Engineer: The target is a DUF5615 family PIN-like protein from Imperialibacter: MHCFLVDTQLPPLLSELLNERDFDSKHTATDFPNGQFLDDGSILNIAIEENRVVVTKDKDFKNNYLLRGAPPKVLFIQLGNSSNRELLNYFRKNLARIESLLDDGHYFITLGKDNIAAY
The starting nanobody, numbered sequentially along its chain, is: EVQLVESGGGTVQPGGSLRLSCEVSGTNFRLLETGWDRQAPGKQRELVATIDRYGFLEYADSVKGRFAISRDKDKNTVYLEMNNLKPEDTAVYYCDVLILDLRTREWVTSWGQGTQVTVSS

Predicted complex (target, then binder):
């Protein structure tokens, strides 16, 4: 069972989708007091303490992974200017593949329009 | 089943305002997100604004600061306040929804027949 922490810039419906698929997902803005104002360090600490994969499009989390590694693991979204519905549809289509990569022990996964890559 | 009824379209002069309404009704669904798309003649349908069940908003860049989406949870109605209207806002505006179908557990989109907005002098 993988647990997720969805970053404030992403829609809370993404966290709901993950929970509908029997994951344990929280969203920073909806599941924490003043969560929309949490800085990156606080989000990282929550992810480490609760053993959650950070779901984000913010390069700062990619840069943190490159400098310090996991924890936390990161799903890094590289879908460009996609709408929230396109993002949700992307996860609905690809969630089994994302889960497989996490099950295989990958710590950093990039989510692109035409490719999903693990490092 | 979900039904969508749009209203509030019409013709206004540049700089004018309109308020679009969409009443969402039916049974056996959970309303996840509501919003508005538009389609001008000869152009692709584009997102205008959405609001989800958590209050998370998305706007097209072309309408930011001029349009405001809101909802009335008690009436299951979504509104689009359109201010400082420009000729390029002329389009058919469609109310749309993303729902969870409670019988099938599928996420499904649906939209209305549209309401015309015309901005001309």
């Amino acid at each position: 069972m993988h647990c997720f922490l969805v970053d404030t810039q992403l829609p809370p419906l993404l966290s709901e989708l993950l929970n509908e698929r029997d994951f344990d997902s929280k969203h920073t803005a909806t599941d924490f007091p003043n969560g929309q104002f949490l800085d990156d360090g606080s989000i990282l600490n929550i992810a480490i303490e609760e053993n959650r994969v950070v779901v984000t499009k913010d390069k700062d989390f990619k840069n943190n992974y490159l400098l310090r590694g996991a924890p936390p693991k990161v799903l890094f979204i590289q879908l460009g200017n996609s709408s929230n519905r396109e993002l949700l549809n992307y996860f609905r289509k690809n969630l089994a593949r994302i889960e497989s990569l996490l099950d295989d022990g990958h710590y950093f996964i990039t989510l692109g329009k035409d490719n999903i890559a693990a490092y | 089943e979900v039904q969508l009824v749009e209203s509030g379209g019409g013709t206004v002069q540049p700089g004018g305002s309109l308020r679009l309404s969409c009443e969402v009704s039916g049974t056996n669904f959970r309303l996840l997100e509501t919003g508005w798309d538009r389609q001008a003649p000869g152009k692709q349908r584009e997102l205008v604004a959405t609001i989800d069940r958590y209050g998370f908003l998305e706007y097209a860049d072309s309408v930011k600061g001029r349009f405001a989406i809101s909802r009335d949870k008690d009436k299951n109605t979504v509104y689009l306040e359109m201010n400082n209207l420009k000729p390029e806002d002329t389009a058919v505006y469609y109310c749309d929804v993303l729902i969870l179908d409670l019988r099938t557990r599928e996420w499904v989109t649906s939209w209305g027949q549209g309401t015309q907005v015309t901005v001309s002098s």

Analyst: All structures and binding effects here are computed predictions, not laboratory measurements.

Engineer: Would L32G, F56L and D96S together in the binder disrupt binding?

Analyst: Yes, predicted binding is severely disrupted, and no reliable pose emerges. Originally, L32 rests on target L13, F56 covers target L10, P11 and P12, and D96 forms a salt bridge with target R85. Any of the replacements could be responsible.

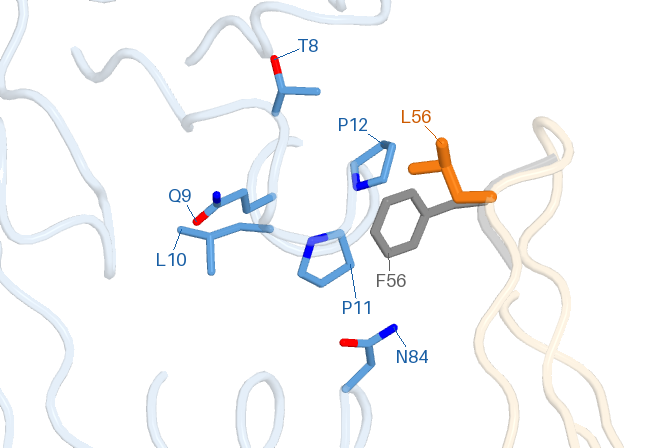
F56L overlaid on the earlier pose, with the old side chain gray, the new one orange and target residues, including P12, blue. The close-ups each come from a single predicted structure, whose polar contacts are dashed; the discussion ignores those that don't recur across predictions.

Engineer: How does F56S alone affect the thermodynamic favourability of binding?

Analyst: It drops sharply in the prediction, leaving the pose uncertain. A small polar serine probably cannot cover the nonpolar target patch beneath this CDR2 ring.

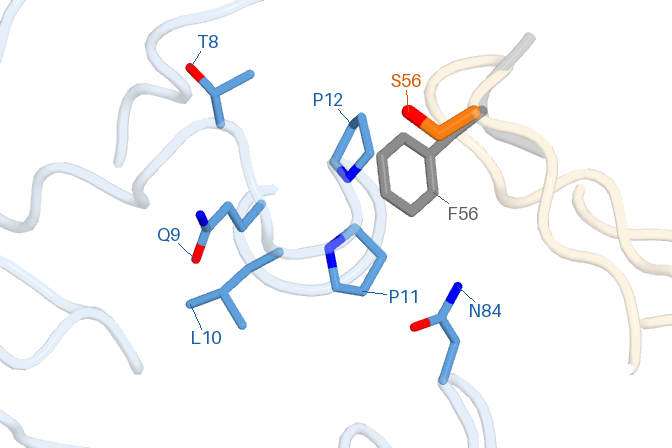
F56S overlaid on the earlier pose beside target L10, P11 and P12.

Engineer: Is the Y54D mutant a stronger binder?

Analyst: No, it is predicted to be far weaker, with no dependable pose. Y54 in CDR2 lies against target P12, L13 and E16 and hydrogen-bonds to that glutamate. Aspartate removes the ring and may repel the acid.

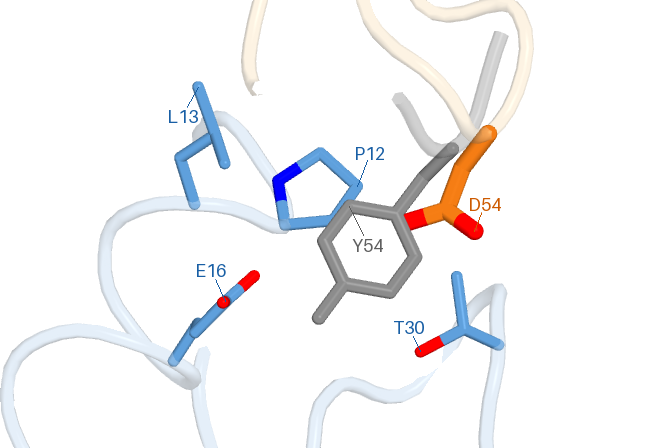
Y54D beside target P12, L13 and E16.

Engineer: Tell me what R53Y does to affinity for the target.

Analyst: It lowers predicted affinity. R53 in CDR2 touches target L13 and pairs with target E16, whereas the uncharged tyrosine holds no lasting contact.

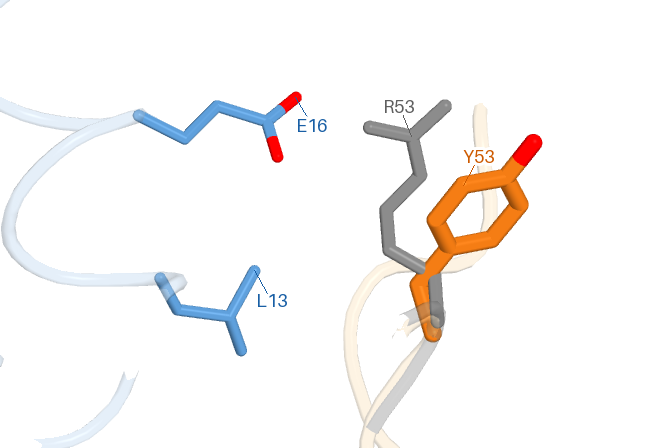
R53Y beside target L13 and E16.

Engineer: Gain, loss or no change from R30D?

Analyst: Essentially no predicted change. This CDR1 position loses its salt bridges to target E16 and E20, and binder W107 loses its backbone hydrogen bond to target R92. Those links seem dispensable here, but the starting design remains the running best.

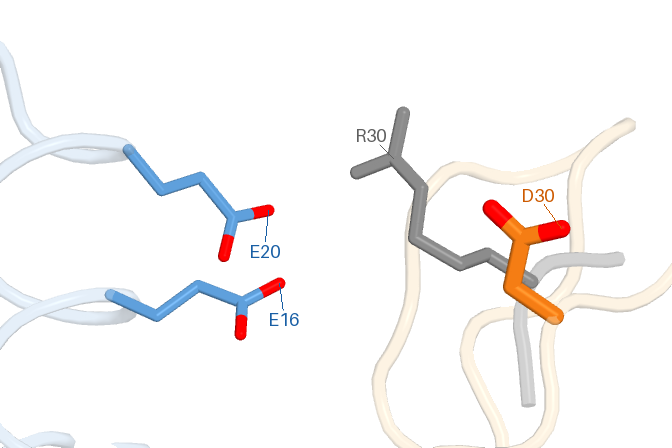
R30D beside target E16 and E20.

Engineer: Would L98A disrupt binding?

Analyst: Yes, modelled binding weakens. L98 in CDR3 leans on target R85, which alanine seems too short to reach. Binder F56 also loses target L10. New contacts from binder D37 to target R85 and binder W107 to target E16 do not compensate.

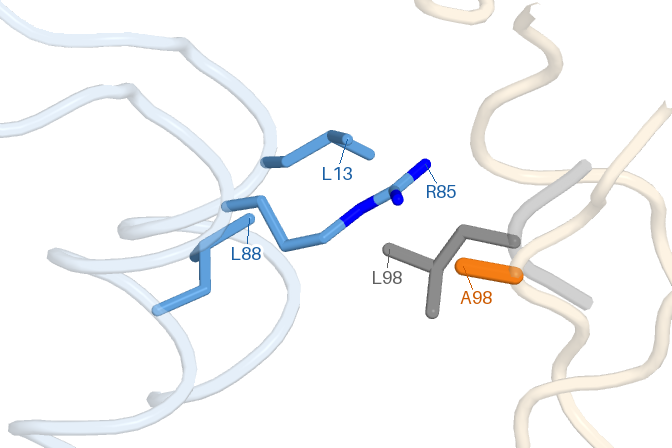
L98A beside target L13, R85 and L88.

Engineer: How is the favourability of binding affected by R53K, V97Y and L98K?

Analyst: It is predicted to fall steeply, and the pose becomes unreliable. Binder V97 only grazes target R85 beforehand. Lysine at 98 might repel that arginine, and lysine at 53 might reach target E16 less well, but their effects cannot be separated.

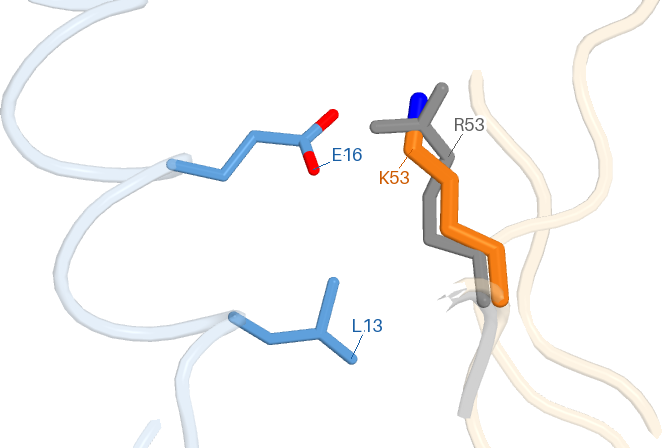
R53K overlaid on the earlier pose beside target L13 and E16.

Engineer: Is the mutant with F56N, R105G and W107R a stronger binder?

Analyst: No, far weaker by prediction, with no convincing pose. In CDR3, R105 merely brushes target E20, but W107 sits against target L17, L88 and R92. Exchanging the rings at both 56 and 107 for polar groups plausibly removes too much packing.

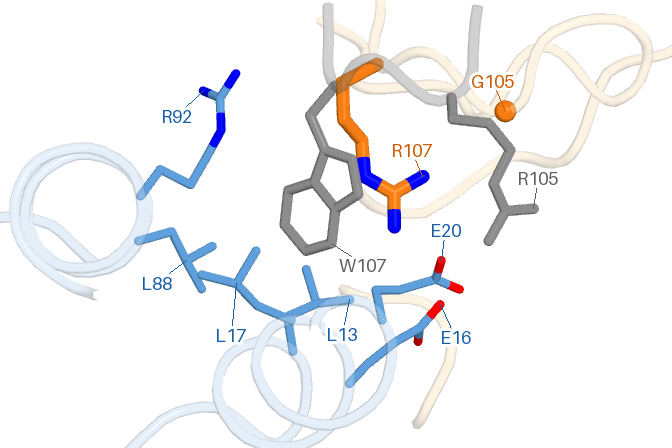
W107R and R105G overlaid on the earlier pose near target L17, E20, L88 and R92.

Engineer: Tell me what L98Y does to affinity.

Analyst: It raises predicted affinity, making this the running best. Tyrosine keeps the contact with target R85, reaches target L88 and hydrogen-bonds to target N89, so its length and hydroxyl probably help. Target R92 gains a salt bridge with binder E106 while losing the backbone bond from binder W107.

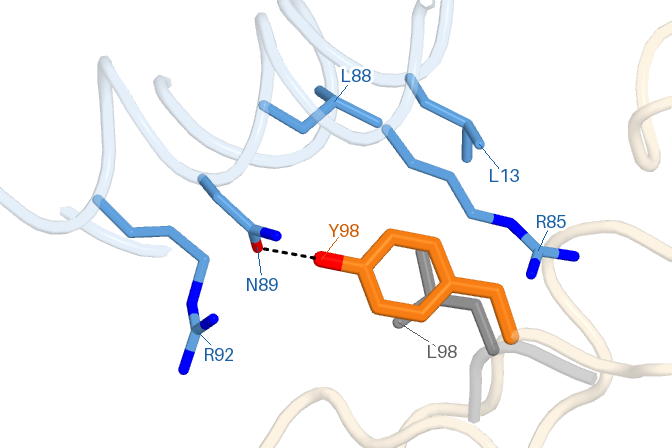
L98Y beside target R85, L88 and N89.

Engineer: Gain, loss or no change from adding L32F, F56Y and L100P?

Analyst: A large predicted loss, without a trustworthy pose. In the running best, L32 meets target L13, F56 meets target P12, A29 and T30, and L100 skims target E20. Added bulk could crowd the interface, or proline could distort CDR3.

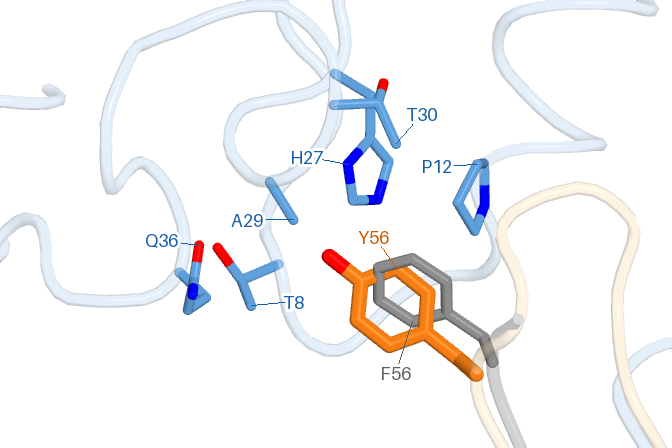
F56Y overlaid on the earlier pose beside target P12, A29 and T30.

Engineer: Would L100R disrupt binding?

Analyst: No, it enhances predicted binding and joins L98Y in the running best. Where leucine hardly reaches target E20, the long, positive arginine lies against that helix residue and forms a salt bridge. Binder E33 loses its packing against target R85, though their charge pairing remains.

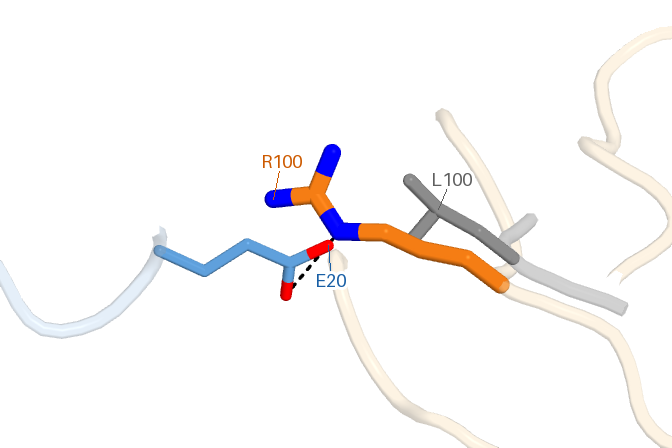
L100R beside target E20.

Engineer: How does T34V affect the favourability of binding?

Analyst: It goes down in the prediction. Neither side chain at this CDR1 position steadily touches the target, so contacts do not explain the loss.

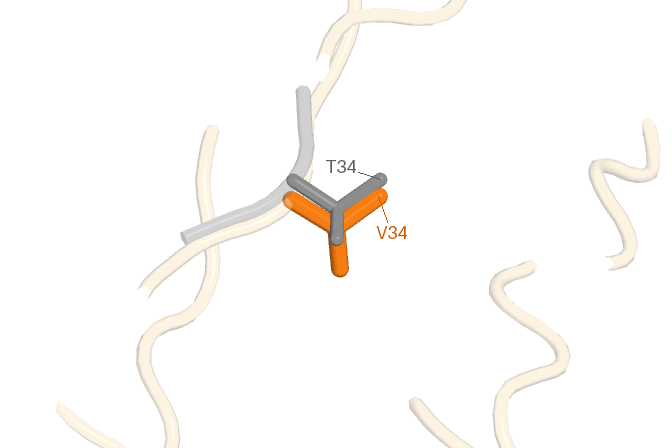
T34V, with no target residue close enough to draw.

Engineer: Is the mutant combining T34V, F56I and Y98L a stronger binder?

Analyst: No, it is expected to bind about as well, so the running best stands. F56 currently touches target L10, P11, P12 and N84; isoleucine keeps only P12. Leucine at 98 keeps only target R85, binder E106 loses target R92, and position 34 stays out of contact. Despite touching less, F56I and Y98L together seem to offset T34V.

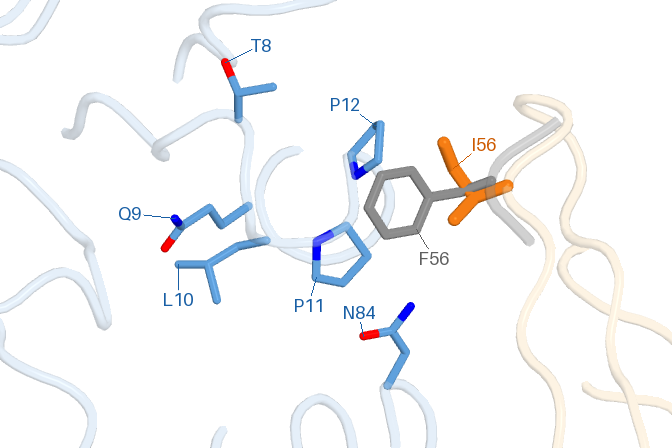
F56I beside target L10, P11, P12 and N84.

Engineer: Tell me what R30K, E33A and F56I do to affinity.

Analyst: They greatly lower predicted affinity, leaving no settled pose. Alanine removes the CDR1 acid that pairs with target R85, while the other replacements alter side chains facing target E16, E20 and the P12 patch. This mutant alone cannot identify the cause.

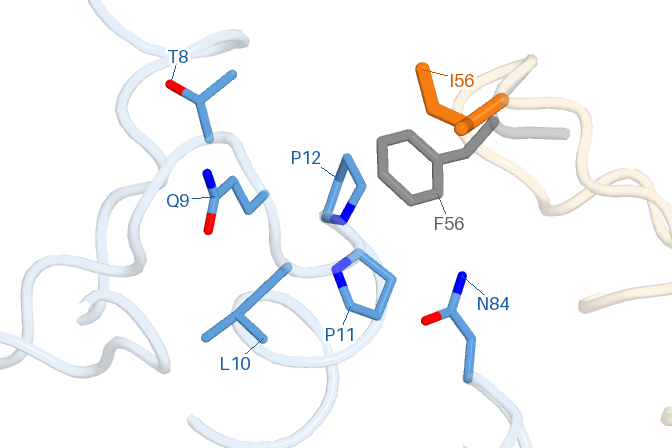
F56I overlaid on the earlier pose beside target L10, P11, P12 and N84.

Engineer: Gain, loss or no change from R30K, F56I and Y98L?

Analyst: A predicted gain, and all three enter the running best alongside R100. K30 pairs with target E16 but no longer E20, I56 touches only target P12, and the restored L98 just grazes target R85 and L88. Binder E106 also loses target R92. These sparser contacts do not explain the gain, and no single replacement can take the credit.

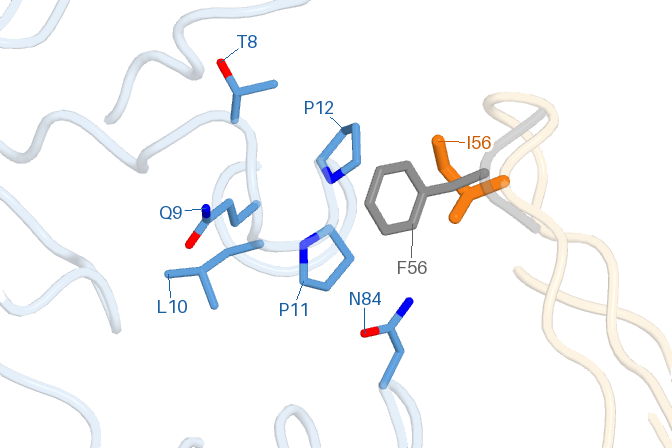
F56I near target P12 and its neighbours L10 and P11.

Engineer: Would D52Y disrupt binding?

Analyst: Yes, severely in the prediction, with no clear pose. D52 in CDR2 tucks against target L13, where a bulky ring probably lacks room.

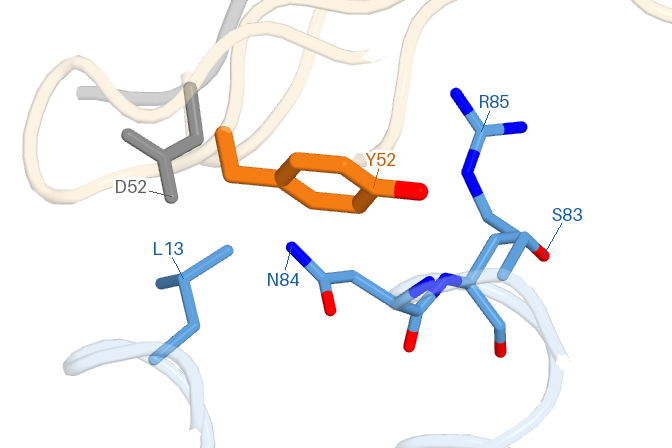
D52Y overlaid on the earlier pose beside target L13, S83, N84 and R85.

Engineer: How is the favourability of binding affected by R53L, Y54P and D96T?

Analyst: Computed favourability plunges, and the pose is unresolved. The replacements remove the groups linking binder R53 and Y54 to target E16, and binder D96 to target R85. Proline may also bend CDR2, though the individual costs are unknown.

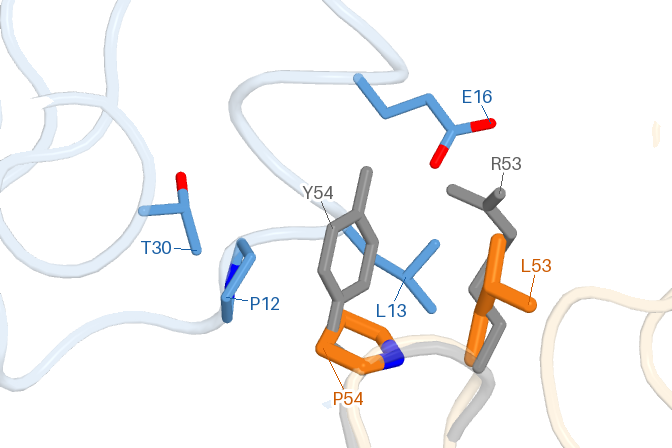
Y54P and R53L overlaid on the earlier pose beside target P12, L13 and E16.

Engineer: Is the E33A mutant a stronger binder?

Analyst: No, it is predicted to bind about as well and is not kept. Alanine loses the salt bridge to target R85 and only brushes target L13, but binder D37 picks up that arginine, perhaps compensating. The much weaker mutant with R30K, E33A and F56I differs from this one only by having Y98, so tolerance of alanine may depend on position 98.

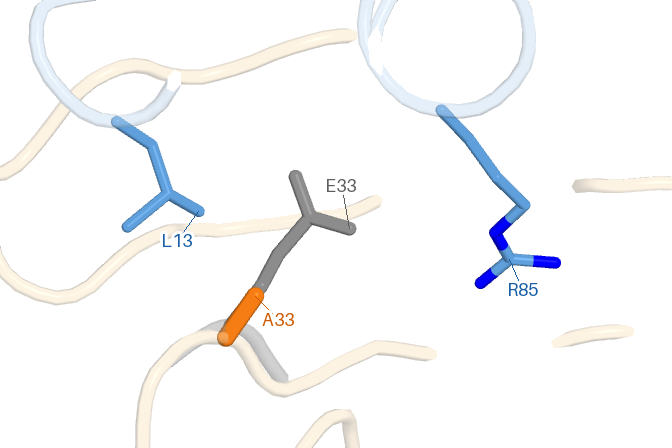
E33A beside target L13 and R85.

Engineer: Tell me what Y54R does to affinity.

Analyst: It lowers predicted affinity drastically, leaving no credible pose. Y54 now rests on target P12, L13 and T30 and hydrogen-bonds to target E16. Since both aspartate and arginine fare badly, the site probably suits a neutral ring with a hydroxyl.

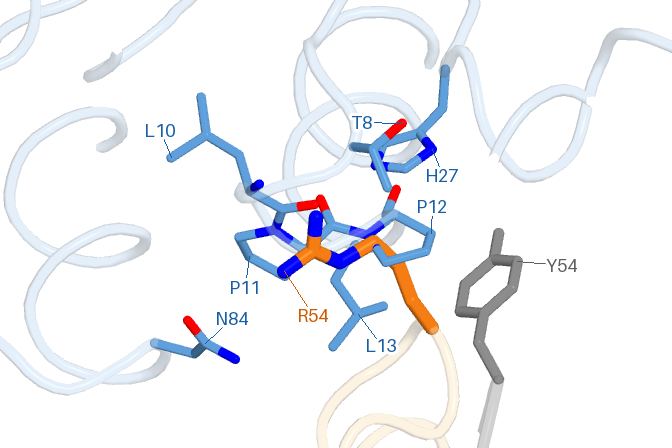
Y54R overlaid on the earlier pose near target P11, P12 and L13.

Engineer: Which design is best overall?

Analyst: The one carrying R30K, F56I and L100R, predicted to bind far better than the start, with a confidently modelled interface: EVQLVESGGGTVQPGGSLRLSCEVSGTNFKLLETGWDRQAPGKQRELVATIDRYGILEYADSVKGRFAISRDKDKNTVYLEMNNLKPEDTAVYYCDVLIRDLRTREWVTSWGQGTQVTVSS

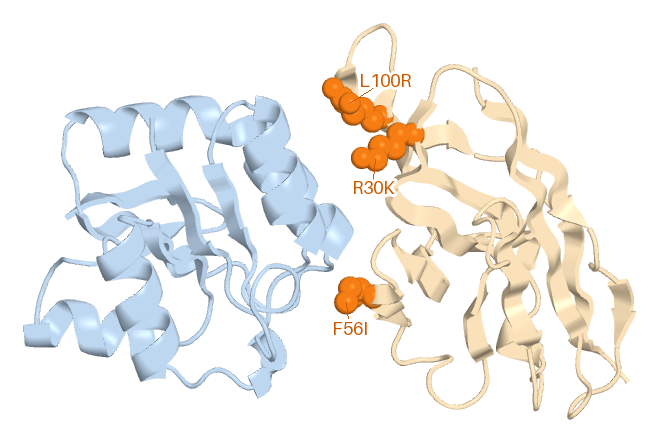
The final complex, with the target pale blue, the binder pale orange and side chains differing from the start as orange spheres.

Engineer: What does this target want from a binder?

Analyst: The predictions favour a CDR2 fitted around target P12, L13 and E16, with compact D52, positive R53, aromatic Y54 and a hydrophobic isoleucine or phenylalanine at 56. They also favour arginine at binder position 100, facing target E20, and leucine or tyrosine over alanine at 98, depending on the other replacements.

The best model retains binder W107 against target L17, L88 and R92, binder L32 on target L13, binder E58 at target S83 and N84, and binder D96 paired with target R85, although no mutant isolates their contributions. The salt bridges from binder positions 30 and 33 look more negotiable.

In the binder, the predictions argue against a bulky ring at 52, tyrosine at 53, charge at 54, serine at 56 and valine at 34.